An arginine near the end of a target helix was the most distinctive residue of this binding site, a positive charge beside a surface of leucines, alanines and glutamates. The target was a putative PTS EIIA protein from Selenomonas, and the binder was a helical minibinder of 88 residues. Every structure and every effect on binding described here was computed, so each is a plausible estimate and none is a measurement.

Target sequence: MKTILVSNNSLATVLKESLADYTLNPTCEAFCFQHPQHLATSSKLAEYFLACEEQNPQEYYLILADAFGSTAYNETVLLLERLGIRNRATVYTGVSLPMLVQLYDEDDSASDLELWKNLQPILRHAA

Starting binder sequence: SAEIEASVDRAVALYRQYASGPPSDEQIRGARRRYKAVFYSMPLDEADSLEELERIRDEAYAEVGGSPDNRAFLDKYIERQRALLEAQ

Backbone model:
Amino acid sequence: MKTILVSNNSLATVLKESLADYTLNPTCEAFCFQHPQHLATSSKLAEYFLACEEQNPQEYYLILADAFGSTAYNETVLLLERLGIRNRATVYTGVSLPMLVQLYDEDDSASDLELWKNLQPILRHAA
Amino acid sequence: SAEIEASVDRAVALYRQYASGPPSDEQIRGARRRYKAVFYSMPLDEADSLEELERIRDEAYAEVGGSPDNRAFLDKYIERQRALLEAQ
């Protein structure tokens, strides 16, 4: 499973950097859709997804977005649809540091799917 | 455009890097064709007018529209954006 943080501003990067204080090996990628560079960020995210798909065509994606309806949210959902991988992605909004710390504290789980099911009461499912 | 071609080149380079074995020349050409269709379609979403949409469409057709599969892919996003603009 690939965990991806997306935000309109630097929030995704700050959360990724902050997570290093709480886990030995946080494995997430951060993409910041700061205006006016959001098309360039969408292109970088597309490059990342395409590389992941070539490496594992059965890959599953956990998308953690800053807010419902943000540019980061809208661009990411559209890109998942464009690449035909929406059915192997779950999108949540309202990501926070406590939620991410809990996500990585659950690394004893039997599967990545079981892990994010346990987080659903904390996160807002966005589609 | 040179920026789109750079994105395609980077995606192909990552494909080579992460493949379980070295991809064939045919596999690389196939990946490049698919990647070009993706990257040339993305600016369609940024069109703020039908006139701008048609300019972006014409560039995308010139670069990737020779393949029926790529043309059908592009047409999906052209019609999506046209519908959004016409609904304003």

In the starting model, binder helix 1 ran past target residues E47, A51, E54 and Q55. Helix 2 lay across target A46 and L50 and reached the arginine, R82, which helix 4 also touched. Each mutant was made from the best design so far and compared with it.

The first edit, A11I, enlarged a helix 1 alanine that only grazed target L50. Predicted affinity decreased sharply, and the mutant could not be placed on the target with confidence. A bulky, β-branched isoleucine probably needed more room than this position offered.

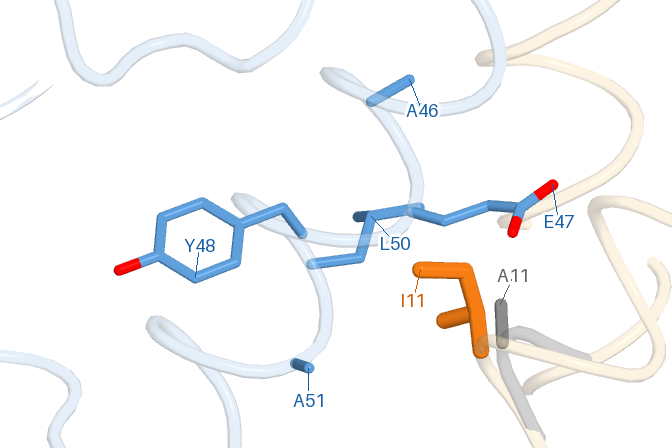
A11I overlaid on the earlier pose near target E47, L50 and A51, with the old side chain in gray, the new one in orange and target residues in blue. Here and below, any dashes link polar atoms that lie close in one sampled model; the text counts only contacts that most of the models share.

S41V replaced a helix 2 serine that hydrogen-bonded to target R82. This mutant ranked far lower than the starting design and had no reliable binding mode. Valine has no hydroxyl to offer an arginine, and its branched side chain is less comfortable in a helix, so either property might have been responsible.

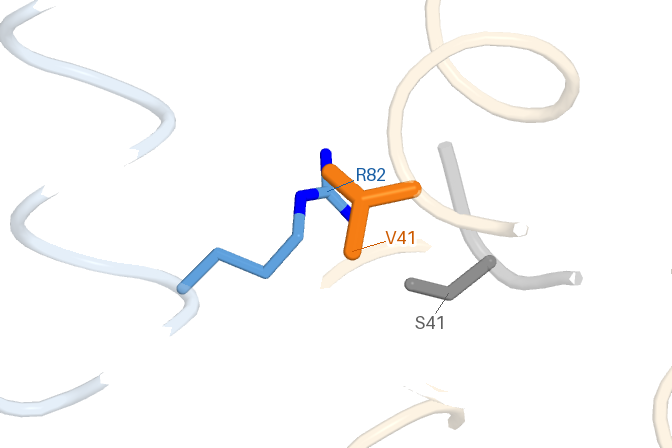
S41V superimposed on the earlier pose, beside target R82.

On helix 4, R80G removed an arginine side chain that rested against target L78. The edit was predicted to be tolerated, leaving the rank essentially unchanged, and it was not carried forward. Glycine made no lasting contact with the target, which suggests that the arginine's contact with L78 had contributed little.

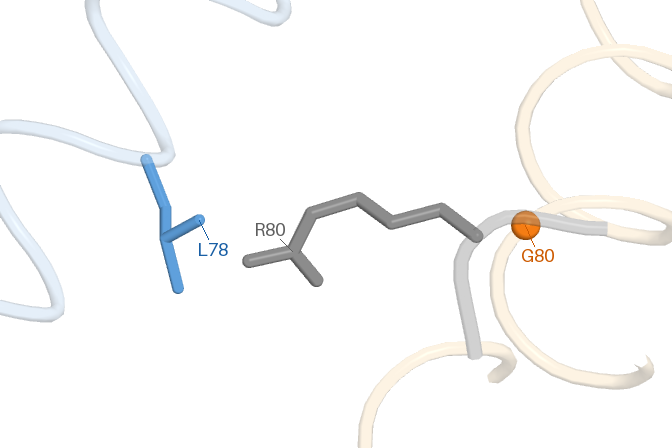
R80G and target L78.

Binder D45, on helix 2, lay against target L78 and formed a salt bridge with target R82. The edit D45L was predicted to be severely damaging, and the model settled on no convincing complex. Leucine resembles aspartate in shape and could in principle have suited L78, but that apparently could not make up for the lost charge pair.

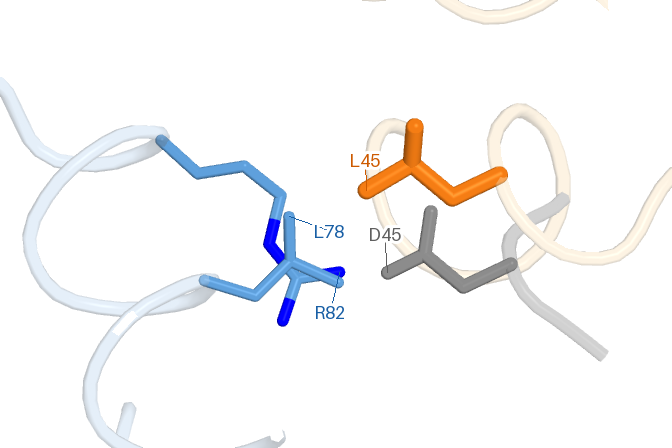
D45L with target L78 and R82.

D45K reversed the charge of the same aspartate, the partner of target R82. The mutant was predicted to bind more weakly. It adopted a different pose, in which the new lysine formed a salt bridge with target D105. Repulsion from R82 may have disfavored the original arrangement, and the new salt bridge belonged to a complex that was less favorable overall.

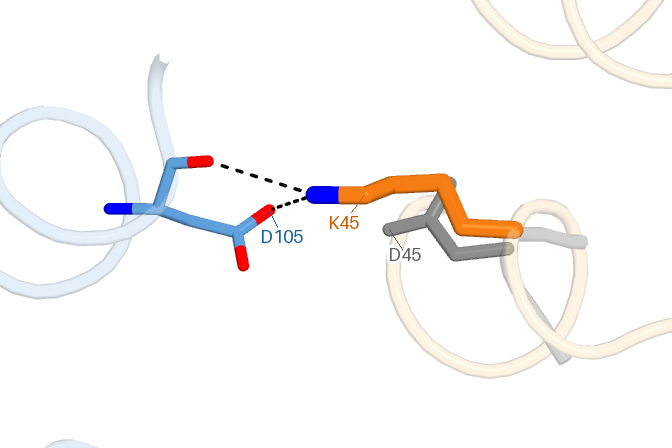
D45K and target D105, with the old binder overlaid on the new pose.

S41T returned to the serine that hydrogen-bonded to target R82, this time keeping the hydroxyl and adding a methyl group. Predicted affinity decreased greatly, and the binder's placement became uncertain. A missing hydroxyl therefore could not explain both results at this position. Threonine and valine both branch at the β-carbon, so crowding or a poorer fit to the helix was the likelier common cause.

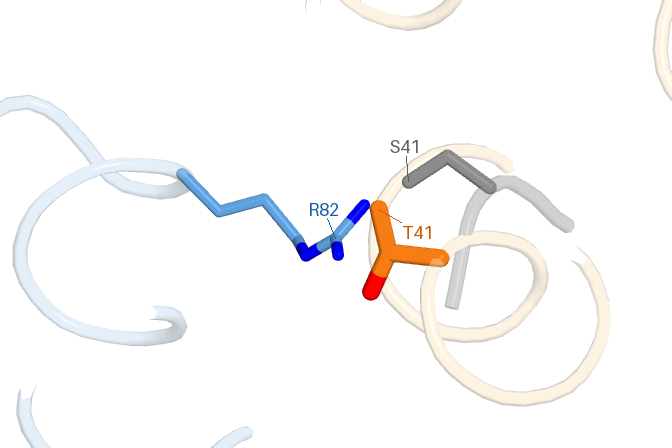
S41T overlaid on the earlier pose, next to target R82.

Y35N shortened a helix 2 tyrosine that lay against target L50 and E54 and also hydrogen-bonded to E54. The mutant was predicted to bind far more weakly, with no trustworthy pose. Asparagine can form hydrogen bonds, but it probably had neither the reach to reproduce this one nor the surface to cover L50.

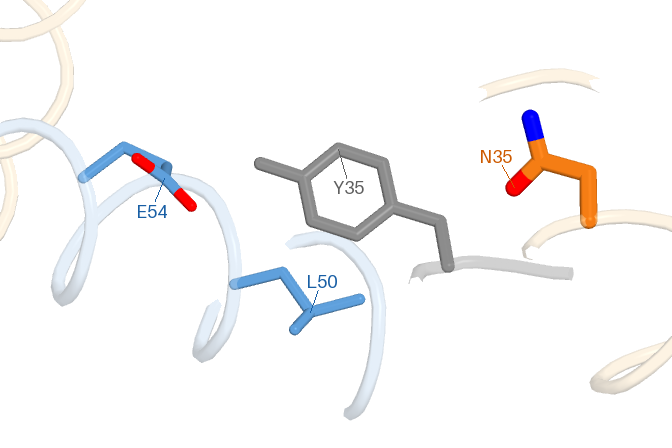
Y35N in the earlier pose, with target L50 and E54.

Y35L put a hydrophobic side chain in place of the same tyrosine, facing target L50 and E54. It ranked far lower too, and no clear docking emerged. Since neither a smaller polar residue nor a smaller nonpolar one could substitute, the position seemed to need the ring's size, the hydroxyl at its tip, or both.

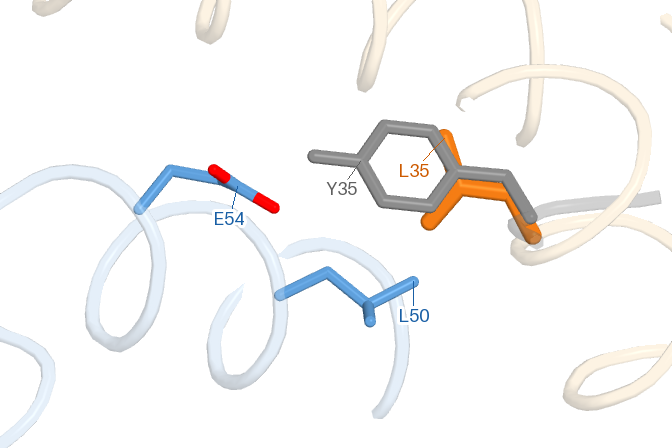
Y35L superimposed on the earlier pose, facing target L50 and E54.

One turn along helix 2, F39V replaced a phenylalanine nestled among target S43, A46, E47 and L50. A large decrease in predicted affinity followed, and the complex was no longer well defined. Small residues such as serine and alanine leave a hollow on a helix surface that an aromatic ring can fill, and valine was presumably too short to do so.

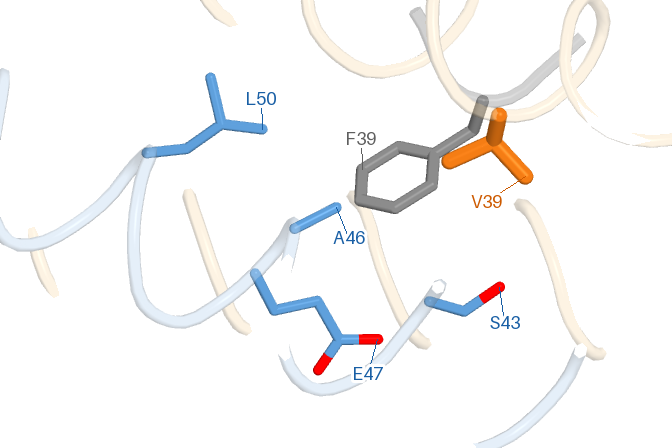
F39V overlaid on the earlier pose, among target S43, A46, E47 and L50.

R34N exchanged a helix 2 arginine, salt-bridged to target E54, for a short neutral amide. The edit was predicted to be highly damaging and left the binder without a dependable position. Asparagine lacks both the charge and the length of arginine, and positive charge near this glutamate may have helped to orient the starting design.

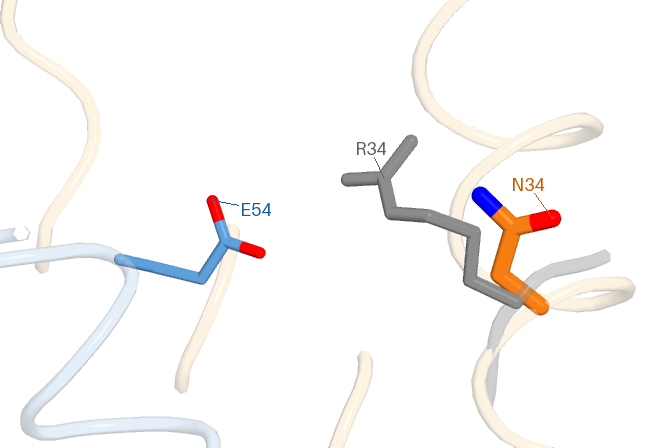
R34N in the earlier pose, near target E54.

On helix 1, R10M changed an arginine that lay along target E47 and formed a salt bridge with it. The mutant ranked much lower, and its contacts could not be assigned with confidence. Methionine retains a long, flexible chain, so the result pointed to the charged tip as the important part of the arginine.

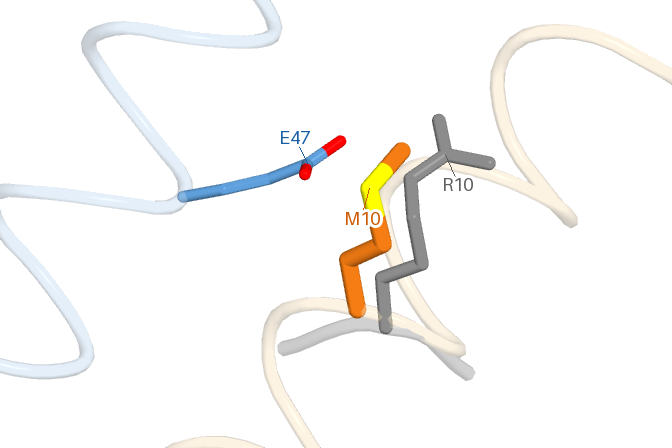
R10M superimposed on the earlier pose, beside target E47.

S7V altered another partner of target E47, a helix 1 serine that hydrogen-bonded to it. Binding was predicted to be much weaker, again without a reliable pose. Valine would have put methyl groups beside a carboxylate that had enjoyed a hydrogen-bond donor, a likely cost, although its branching could also have mattered.

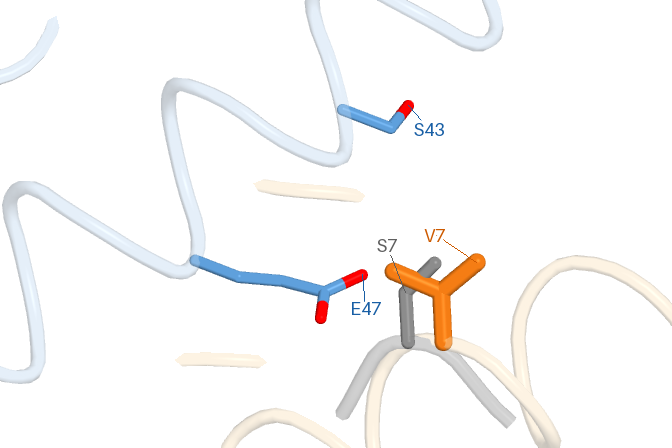
S7V with target S43 and E47.

D45N kept nearly the exact shape of the aspartate that touched target L78 and paired with R82, while removing its charge. Predicted affinity decreased steeply, and no convincing arrangement was found. Because so little else changed, this was the clearest sign that the negative charge itself mattered.

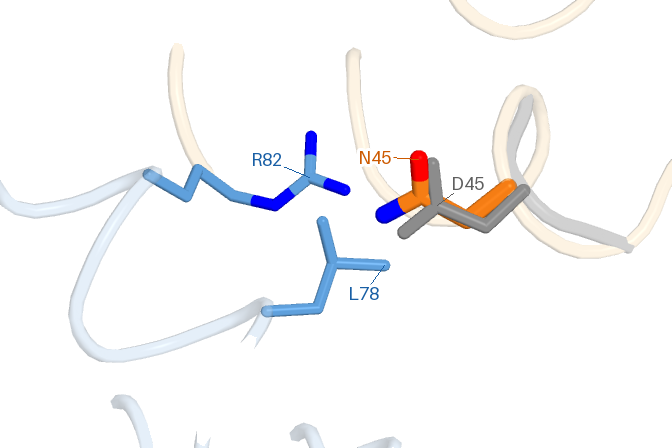
D45N overlaid on the earlier pose, with target L78 and R82.

D45W placed a large aromatic ring where that aspartate had met target L78 and R82. The mutant ranked far lower and could not be docked with any certainty. Extra surface was apparently no substitute for a carboxylate, which all four replacements lacked. The starting sequence was still the best design so far.

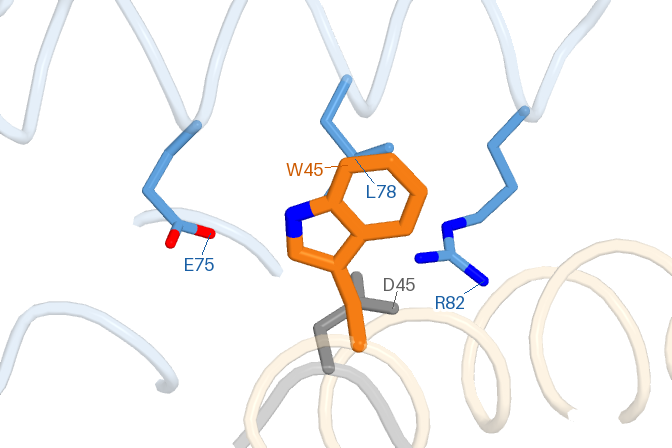
D45W in the earlier pose, near target E75, L78 and R82.

F73L trimmed a helix 4 phenylalanine that made only glancing contact with target R82. Predicted affinity increased greatly, and this mutant became the best design so far. The leucine likewise only brushed R82, and the changes appeared elsewhere. Binder Y18 gained contact with target E54 and a hydrogen bond to Q55, binder M42 reached target L79, and binder Y15 lost its contact with E54. The smaller side chain may have let the binder's helices settle differently, but the contacts at position 73 did not explain so large a gain.

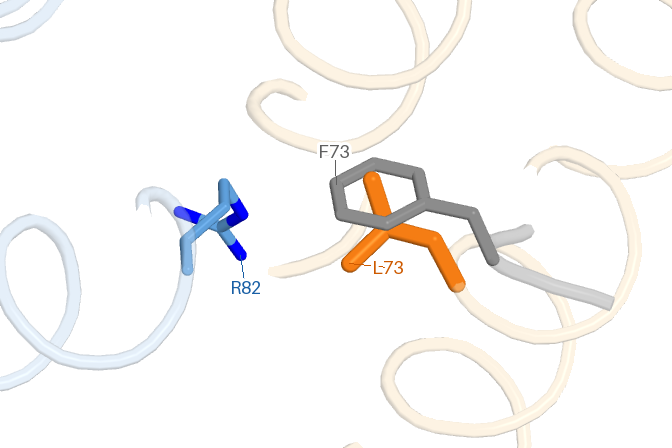
F73L beside target R82.

With F73L carried forward, E46Q neutralized a helix 2 glutamate that sat close to another negative charge, target E75. The mutant was predicted to bind far more weakly. It shifted to a different pose, where the glutamine made only faint contact with target Y92, R124 and A127. Removing a repulsion would ordinarily be expected to help, and the contacts left this result unexplained. The glutamate may have served the binder's own structure or its overall charge balance.

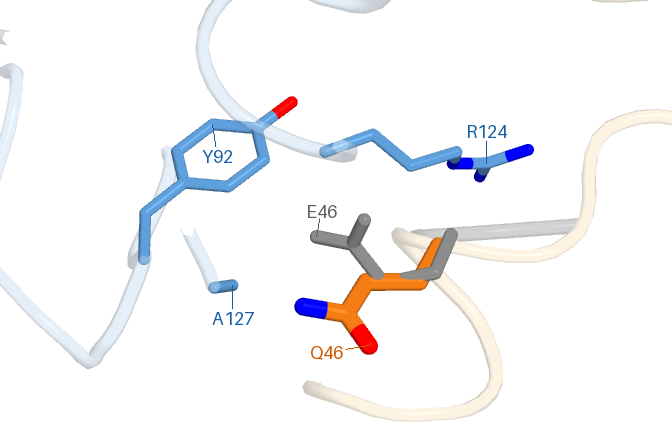
E46Q near target Y92, R124 and A127, with the old binder overlaid on the new pose.

Y18F, also made on the F73L design, removed the hydroxyl from a helix 1 tyrosine that touched target E54 and Q55 and hydrogen-bonded to Q55. The edit was predicted to be advantageous, and the double mutant became the best design so far. The phenylalanine sat against target Y48, A51, C52 and Q55. Nearby, binder A11 and L14 gained contact with target E47, and binder Y15 took over from L14 at target A51. Binder M42 drew away from target L79, and binder P43 from target L39. Without a hydroxyl needing water or a polar partner, the ring could probably settle into a more hydrophobic patch, which seemed to outweigh the lost hydrogen bond.

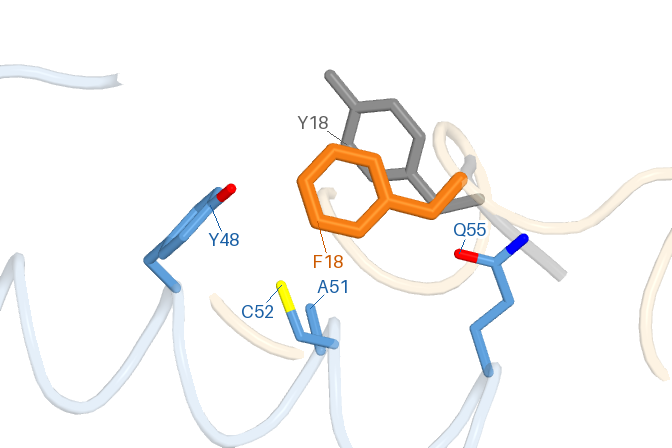
Y18F among target Y48, A51, C52 and Q55, with the old binder superimposed on the new pose.

In the design carrying F73L and Y18F, A11G removed the methyl group that now rested on target E47. This mutant ranked lower and was not kept. Glycine made no persistent contact with the target, and its flexibility may also have loosened helix 1. Taken with A11I, though that edit was made on the starting design, the result suggested a close fit in which alanine was about the size needed.

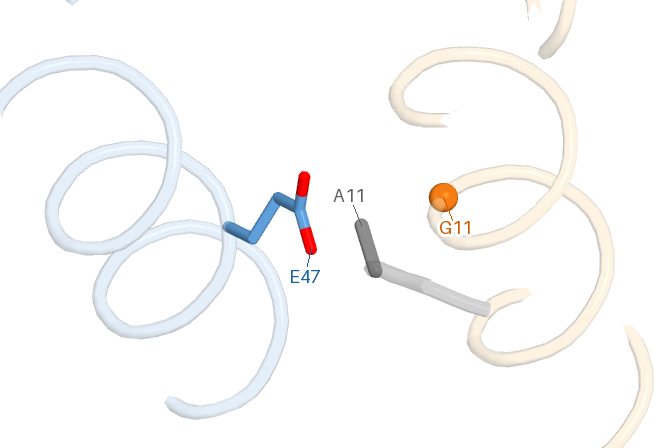
A11G and target E47.

The best design overall carried F73L and Y18F. It ranked far higher than the starting design, and its interface was predicted with confidence.

Final binder sequence: SAEIEASVDRAVALYRQFASGPPSDEQIRGARRRYKAVFYSMPLDEADSLEELERIRDEAYAEVGGSPDNRALLDKYIERQRALLEAQ

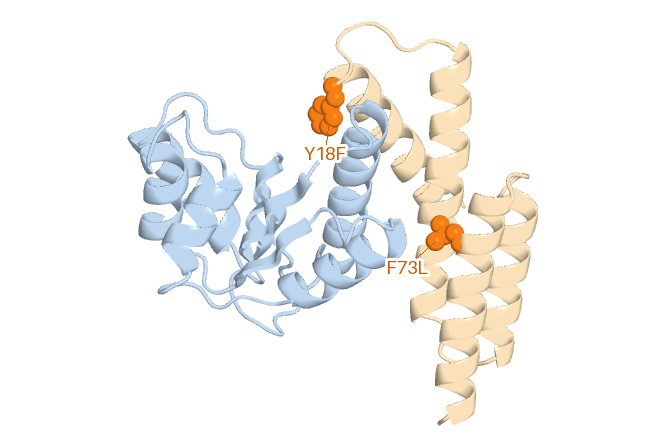
The whole final complex, with the target in pale blue, the binder in pale orange and the side chains changed by F73L and Y18F as orange spheres.

Taken together, the predictions favored a binder that covered the target's exposed helical face with large side chains. Binder F39 filled the space around target A46 and L50, and binder Y35 spanned target L50 and E54, with a hydrogen bond to the L50 backbone in the final model. At binder position 18, a plain phenyl ring suited the patch at target Y48, A51 and C52. Binder V38, M42 and Y77 added further contacts but were never edited. Leucine was strongly preferred to phenylalanine at binder position 73, despite hardly meeting the target.

Around that center, the predictions favored specific partners for the target's charges. Target R82 was best served by a negatively charged D45 and a small, unbranched S41 on the binder, and target E47 by a positively charged R10 and a hydrogen-bonding S7, with alanine alongside at position 11. They also favored keeping binder R34 and E46, although the salt bridge of R34 was absent from the final model and the role of E46 remained unclear. The side chain of binder R80 appeared dispensable. For predicted affinity, the edits to avoid were those that shrank the aromatics at binder positions 35 and 39, introduced β-branched residues at 7, 11 or 41, put glycine at 11, or took away the original charge at 10, 34, 45 or 46.